The target is a DUF190 domain-containing protein from a Verrucomicrobiota bacterium.

Target sequence: MELIENAKRLRILVCEHDHIGPRPLSETIVLKAKELGLSGASVFKGTMGFGGRNHLHRKDVFRLSSDRPVVIELTDSEELIERLLPFIDEFVEGGLVTIEDVTILHRQHCRHSDLVNSN

Starting binder sequence: VSLEELEEAAEELDASAEEILSSSDPTANQQRKQDLVRQYEGYLAEAEEDGDDDDDDDDEEREELIERIREFVEFLKRLIDFNERQAAAQ

The two are predicted to dock like this:
């Protein structure tokens, strides 16, 4: 099925240096999404921003200008997105999480060139 | 615990975190997660006792490594609890 009218787009806005254990929070979310079977996730790094935990909890140990916003974006069927939500609710304490209804018109674009394996 | 030992422990964290997150059976790994919690809590306890040595230039790097280890332990504990709740809901 190439058309999905009730799909969801999940956006998770955190700071570049937010992390869980030794890993960036953004990387942890992407890895969890892959484990749950989502088709993909993208991470976008902003140039500047404010808000959330970075301003309220930041000691001046780090350089303020180097903690840029990061957006993790995941677009998939409602079922797959909903599998990720409990993890996000549990482990993302700072930042902003939004969800939108979208219609997916093409979801296997470049799949053969990327060759999706059961990784 | 020396700075070198903390660096090695933190380096091993990356591999451990990837293995834990890549597991296809999260409940099967619960004992391993608990073992890691005990191991890394041991590093933290030793770091609090010995890490009060008087090397000011290493304090930032040492504190950063300790904080990474502490956050890993917290993550493992929360992941263990999360996985148990998910399994009970199944």
């Amino acid at each position: 099925m190439e058309l999905i009218e009730n799909a969801k787009r999940l956006r998770i806005l955190v700071c570049e240096h937010d992390h869980i254990g030794p890993r960036p929070l953004s990387e942890t979310i992407v890895l969890k999404a892959k484990e749950l079977g989502l088709s993909g996730a993208s991470v976008f790094k902003g140039t500047m921003g404010f808000g959330g935990r970075n301003h309220l909890h930041r000691k001046d140990v780090f350089r303020l200008s180097s903690d840029r916003p990061v957006v993790i974006e995941l677009t998939d069927s409602e079922e797959l997105i909903e599998r990720l939500l409990p993890f996000i609710d549990e482990f993302v304490e700072g930042g902003l999480v939004t969800i939108e209804d979208v219609t997916i018109l093409h979801r296997q674009h470049c799949r053969h060139s990327d060759l999706v394996n059961s990784n | 615990v020396s700075l070198e030992e903390l660096e090695e422990a933190a380096e091993e964290l990356d591999a451990s975190a990837e293995e834990i997150l890549s597991s296809s059976d999260p409940t099967a790994n619960q004992q391993r997660k608990q073992d890691l919690v005990r191991q890394y809590e041991g590093y933290l306890a030793e770091a609090e006792e010995d890490g009060d040595d008087d090397d000011d230039d290493d304090d930032e790097e040492r504190e950063e490594l300790i904080e990474r280890i502490r956050e890993f332990v917290e993550f493992l504990k929360r992941l263990i609890d999360f996985n148990e709740r998910q399994a009970a809901a199944q």

Every structure and change in binding described here is a computed prediction, not a measurement.

## Round 1: F82->V

The binder's F82, on its third helix, lies against the target's P86, F87, E90 and F91. Does F82->V improve binding?

No, the prediction is a regression, so the starting sequence remains the working design. The variant has no reliably modelled placement, but valine is probably too short to cover a patch this broad.

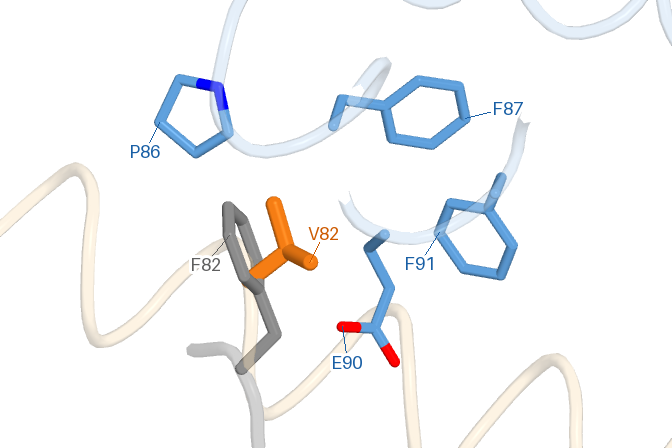
F82->V beside target residues P86, F87, E90 and F91, with the old side chain in gray, the new one in orange and the target's residues in blue. Each close-up shows one of several predicted models, with close polar atoms joined by dashes; the text goes by what most predictions agree on, which may be fewer bonds.

## Round 2: E71->T

The binder's E71, also on helix 3, touches and hydrogen-bonds to the target's H19. Would the E71->T variant outcompete the working design?

Plausibly not; they are predicted to be evenly matched, and E71 stays. The variant's position on the target is uncertain, though the tie suggests that the hydrogen bond contributes little.

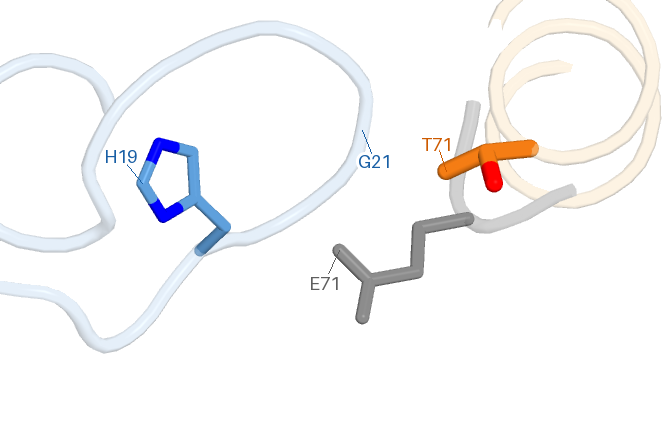
E71->T with the target's H19 and G21.

## Round 3: L21->F

On helix 1, the binder's L21 only grazes the target's T28, L31 and E35. Does L21->F disrupt the association?

No, it is predicted to promote it greatly, and F21 enters the working design. The ring settles against all three residues and the target's K32. It probably fills space along this target helix that leucine leaves open.

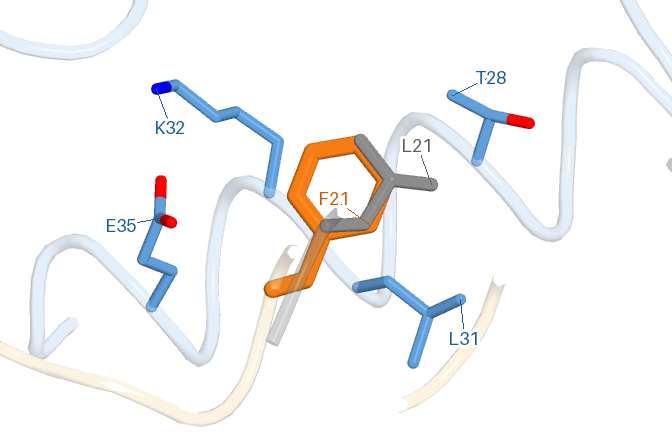
L21->F with the target's T28, L31, K32 and E35.

## Round 4: F75->M

The binder's F75, on helix 3, rests on the target's loop residues I20 and G21. Would you expect F75->M to destabilise the complex?

Yes, the modelled complex is strongly destabilised, so F75 stays. Methionine keeps only the contact with target I20. With these neighbours around it, the flexible chain seems to cover less of the loop than the ring does.

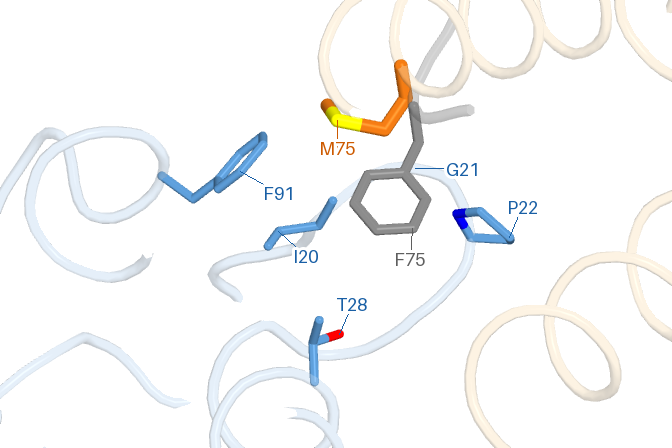
F75->M with the target's I20, G21, P22, T28 and F91.

## Round 5: E71->G

In the working design, the binder's E71 now just brushes the target's G21. Does E71->G make a better binder, a worse one or an equivalent?

An equivalent, by prediction, and it is not adopted. Glycine is just as marginal against target G21. Since removing the whole side chain costs so little, the glutamate is probably doing little for the interface.

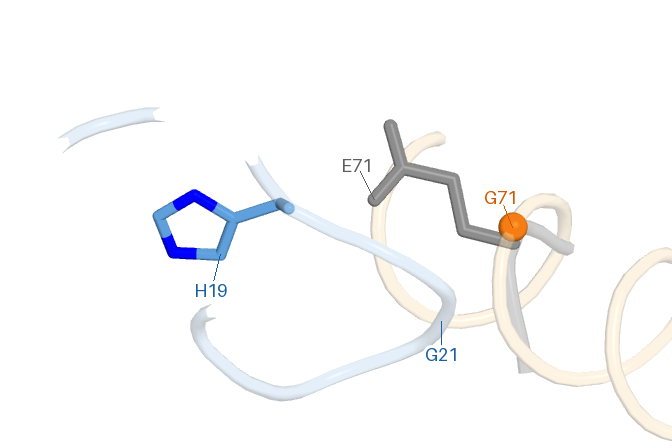
E71->G with the target's H19 and G21.

## Round 6: E71->M

The binder's E71 still has only that faint contact with target G21. What happens to binding if we go with E71->M?

Predicted binding is roughly unchanged, and the working design stands. Methionine does lie more fully against target G21, but the extra contact alone appears insufficient to help.

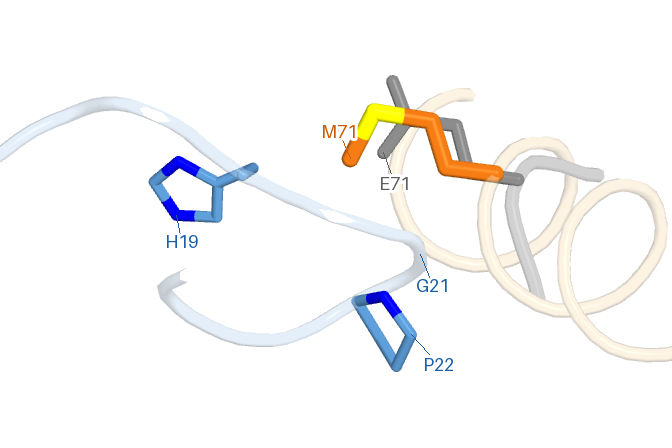
E71->M with the target's H19, G21 and P22.

## Round 7: F82->M

The binder's F82 spans the target's P86, F87, E90 and F91. Is the F82->M variant an improvement?

No, a predicted regression, so F82 is retained. Methionine reaches only target F87. The binder's F75 and L79 also pick up that residue, while F75 loses target G21. With valine faring worse too, this patch seems to want a broad ring more than hydrophobicity alone.

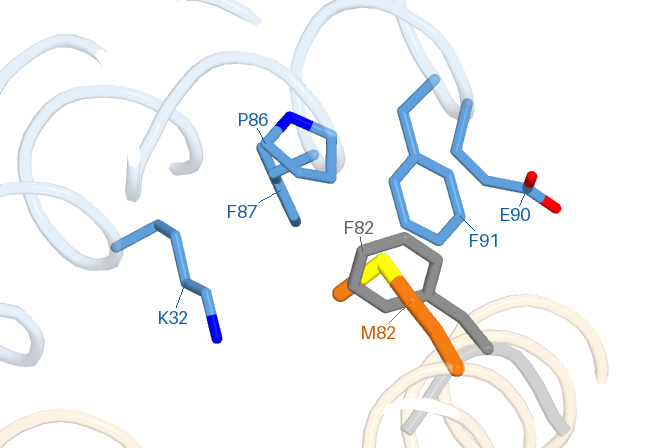
F82->M with the target's K32, P86, F87, E90 and F91.

## Round 8: E71->L

The binder's E71 sits at the edge of the target's loop, hardly meeting G21. Would the E71->L variant outcompete the working design?

Yes, it is predicted to, and L71 joins F21 in the working design. Leucine rests against target G21, where the lack of a side chain leaves the backbone exposed. Methionine reaches it too without a gain, so leucine's branched, less flexible shape may be what matters.

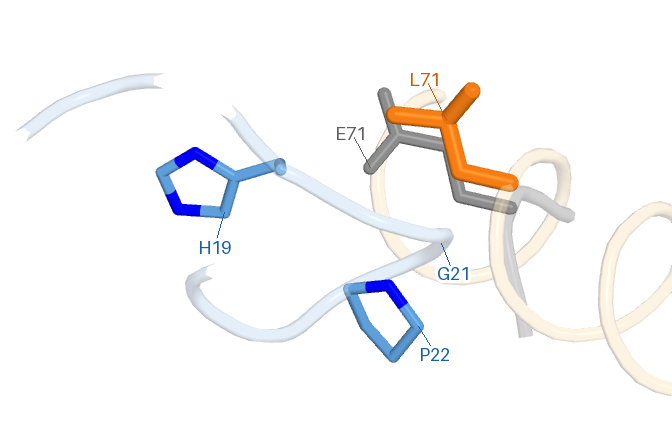
E71->L with the target's H19, G21 and P22.

## Round 9: L71->Q

The binder's new L71 covers target G21. Does L71->Q disrupt the association?

Yes, the modelled association weakens, and L71 stays. Glutamine still lies against target G21, so the contacts do not explain the difference. Its polar amide may be more costly to shield from water than leucine's hydrocarbon tip.

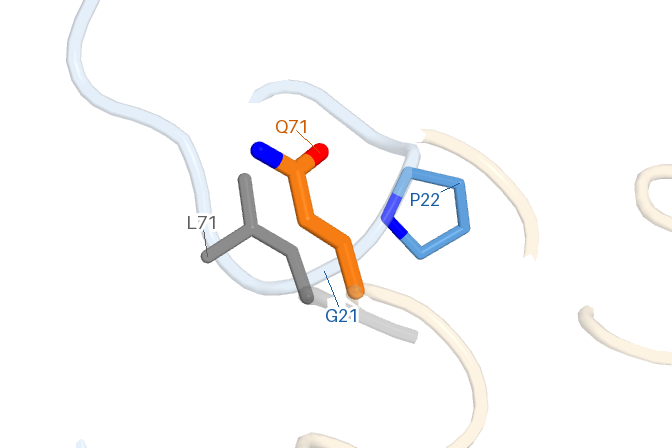
L71->Q with the target's G21 and P22.

## Round 10: F72->Y

The binder's F72, on helix 3, leans on the target's P22. Would you expect F72->Y to destabilise the complex?

No, predicted stability stays about the same, and F72 is kept. Tyrosine preserves the contact with target P22. Aromatic faces pair well with proline rings, and the added hydroxyl seems to be tolerated without contributing.

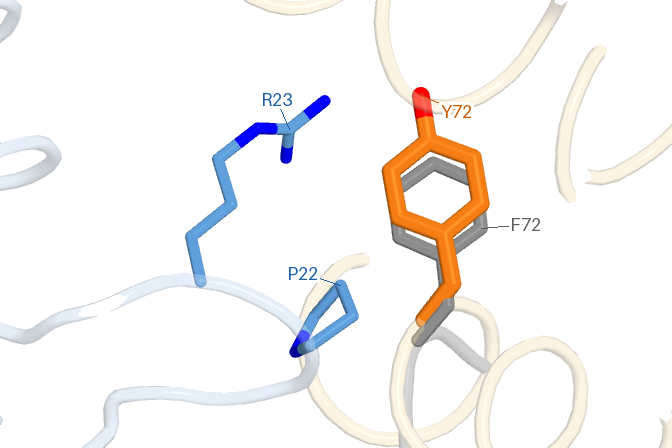
F72->Y with the target's P22 and R23.

## Round 11: F72->I

The binder's F72 again starts against target P22. Is the F72->I variant better, worse or equivalent?

It is predicted to be a much worse binder and is set aside. Isoleucine makes no consistent target contact. The binder's F75 gains target P22, but its L13, E18 and L71 lose target P22, L31 and G21, respectively. The ring at position 72 probably helps seat both binder helices.

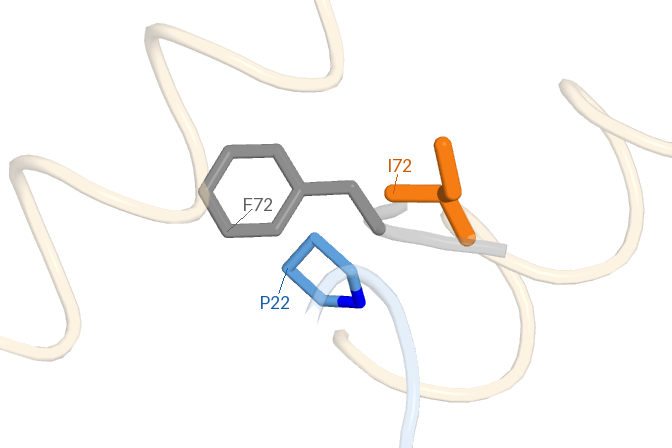
F72->I with the target's P22.

## Round 12: L79->M

The binder's L79, on helix 3, contacts the target's F91. What happens to binding with L79->M?

Predicted binding gets weaker, so L79 remains. Methionine touches both F87 and F91 of the target, but the binder's F21 loses target T28, and its F75 trades target F91 for T28. The longer chain may unsettle its neighbours more than its extra reach repays.

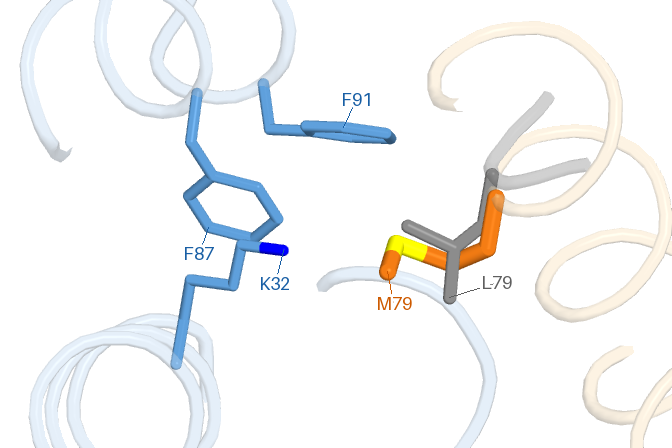
L79->M with the target's K32, F87 and F91.

## Round 13: F72->W

The binder's F72 has one target partner, P22. Does F72->W improve binding?

No, the prediction is a regression, and F72 stays. Tryptophan reaches target P22 and R23, while the binder's L71 gains target P22 and its F75 gains target T28. On helix 1, however, L13 loses target P22 and E18 loses target L31. The double ring may crowd that helix away, whereas a single ring fits.

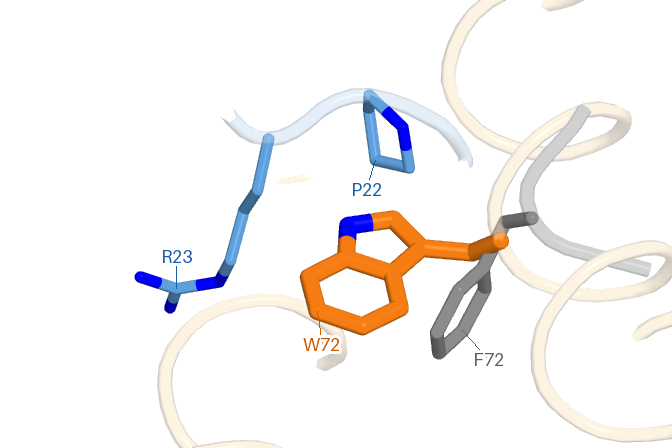
F72->W with the target's P22 and R23.

## Round 14: F21->M

The binder's F21 now nestles among the target's T28, L31, K32 and F87. Would the F21->M variant outcompete the working design?

No, it is predicted to lose by a wide margin, so F21 is kept. Methionine only skims target T28 and E35, and the binder's E18 loses target L31. Like leucine, it seems to lack the breadth to fill this site.

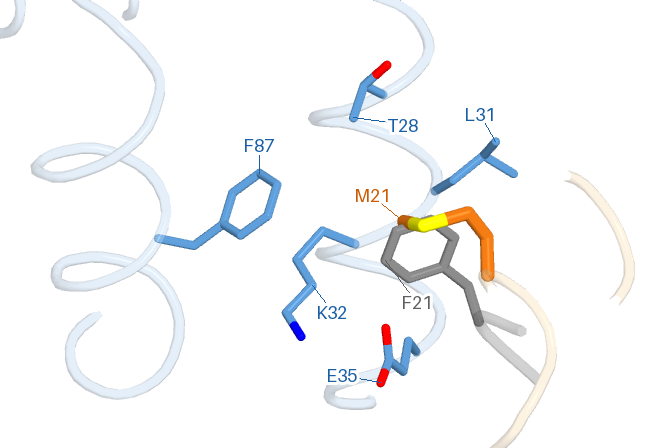
F21->M with the target's T28, L31, K32, E35 and F87.

## Round 15: R78->F

The binder's R78, on helix 3, hydrogen-bonds to the backbone of target E90, lies along target F91 and forms a salt bridge with target E93. Does R78->F disrupt the association?

Yes, the predicted disruption is severe, and R78 stays. No dependable arrangement emerges for the variant. Phenylalanine can supply neither the charge nor the hydrogen bond, which probably matters beside these acidic residues.

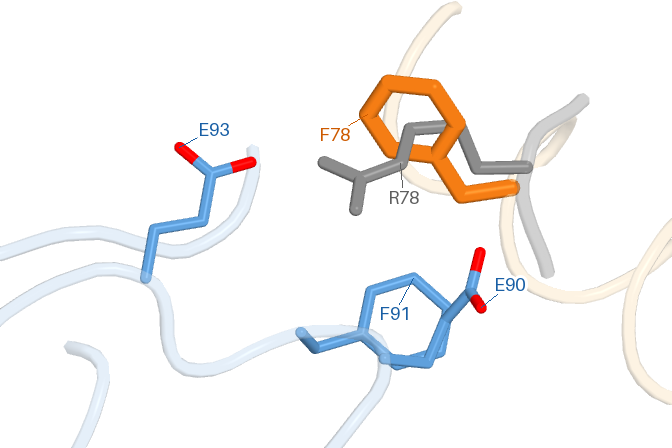
R78->F, laid onto the earlier design's pose, with the target's E90, F91 and E93.

## Round 16: R78->K

The binder's R78 again engages the target's E90 backbone, F91 and E93. Would you expect R78->K to destabilise the complex?

Yes, the complex is predicted to be less stable, so arginine is retained. Lysine touches target E90 and F91 and keeps the salt bridge to E93, but lacks the backbone hydrogen bond. Elsewhere, binder F75 gains target T28 and binder E18 loses target L31. Positive charge seems to do part of the job, with arginine's broad, hydrogen-bonding tip adding the rest.

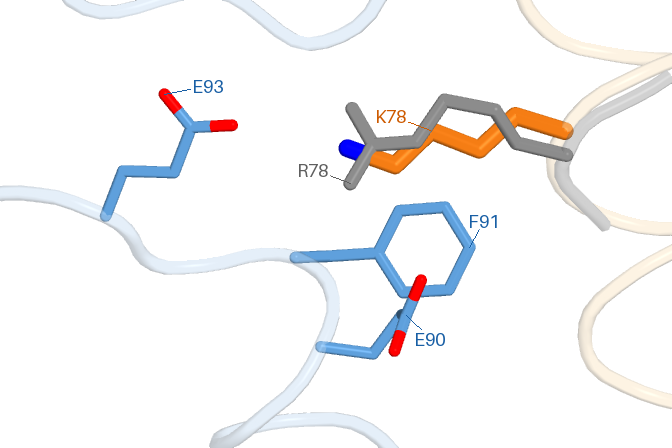
R78->K with the target's E90, F91 and E93.

## Round 17: F75->M

With L71 in place, the binder's F75 touches the target's I20, G21 and F91. Does F75->M give a better, worse or equivalent binder here?

A much better one, by prediction, and M75 enters the working design. Methionine follows the target's loop across I20, P22 and R23. The binder's L71 gains target P22 and its D14 gains target R23, although binder R68 comes near the like charge of R23.

The same replacement loses heavily in round 4, and the two backgrounds differ only by E71->L. Leucine, one helical turn away, plausibly helps the flexible methionine settle along the loop.

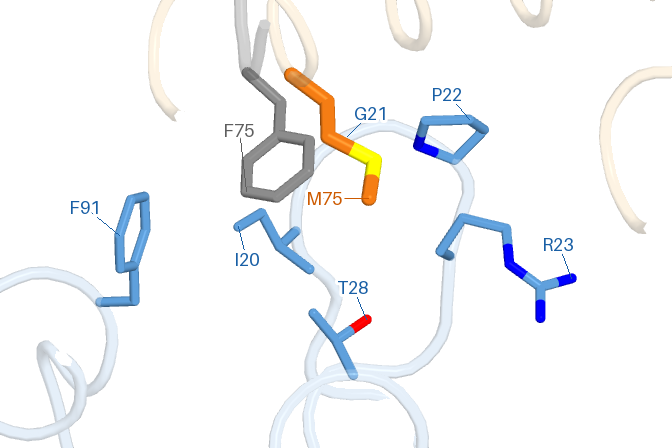
F75->M with the target's I20, G21, P22, R23, T28 and F91.

## Round 18: L79->A

The binder's L79 now meets both F87 and F91 of the target. What happens to binding if we choose L79->A?

Predicted binding gets far weaker, and L79 stays. The variant cannot be placed on the target with confidence. Alanine probably leaves a gap beside the two rings, so leucine appears to fit better than either a shorter or a longer chain.

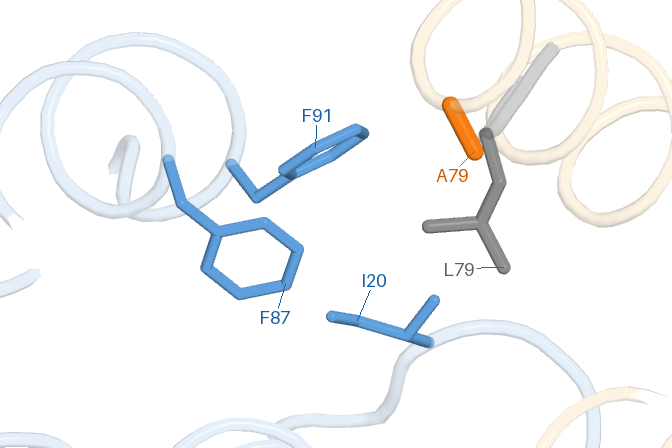
L79->A with the target's I20, F87 and F91.

## Round 19: Q86->W

The binder's Q86, near the end of helix 3, makes only glancing contact with the target's P86. Is the Q86->W variant an improvement?

No, it is a large predicted regression and is dropped. Tryptophan does rest on target P86, but the binder's L13 and R68 both lose target P22. Bulk at this end may tilt the binder away from the loop at the other.

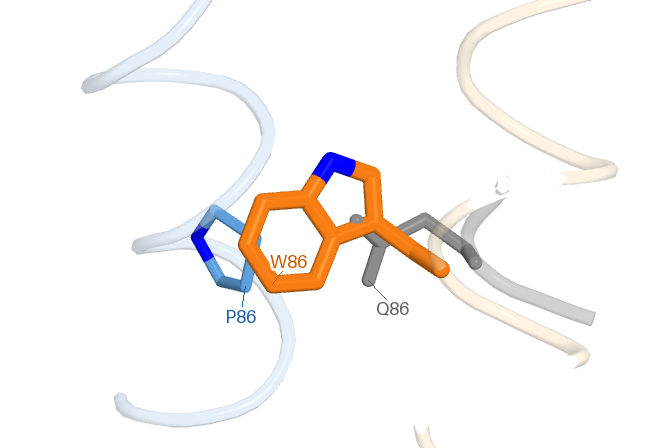
Q86->W with the target's P86.

## What the target wants

The best design overall carries L21->F + E71->L + F75->M. It is predicted to bind far better than the start, with a confidently modelled interface.

Final binder sequence: VSLEELEEAAEELDASAEEIFSSSDPTANQQRKQDLVRQYEGYLAEAEEDGDDDDDDDDEEREELIERIRLFVEMLKRLIDFNERQAAAQ

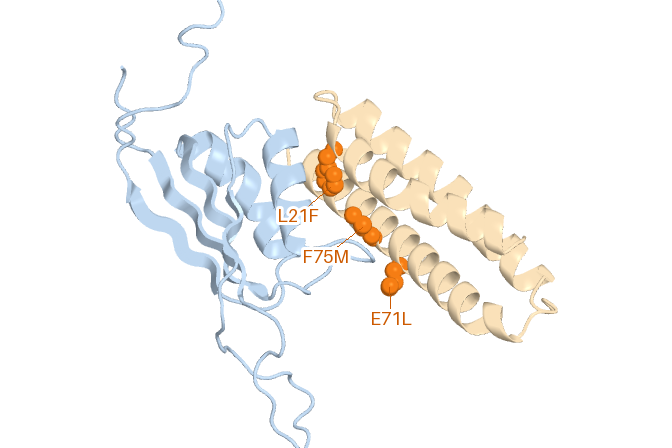
The whole final complex, with the target in pale blue, the binder in pale orange and the side chains that differ from the start as orange spheres.

Along the target's helices, the predictions favor phenylalanine at binder position 21, against target T28, L31, K32 and E35, and at position 82, across target P86, F87, E90 and F91. Leucine suits binder position 79, beside target F87 and F91.

At the target's loop from I20 to R23, they favor a single aromatic ring, phenylalanine or tyrosine, at binder position 72. They also favor leucine at 71 and methionine at 75, with the methionine helping only once that leucine is present.

At the acidic edge, they favor arginine at binder position 78, paired with target E93. The final model also has salt bridges from binder R85 to target E90 and from binder D14 to target R23, though neither is tested by a replacement.

The predictions argue against giving up the rings at binder positions 21, 72 and 82, shrinking or lengthening L79, swapping L71 for glutamine, trading R78 for lysine or phenylalanine, and placing tryptophan at 72 or 86. An added contact is a poor bargain in these models when it displaces others.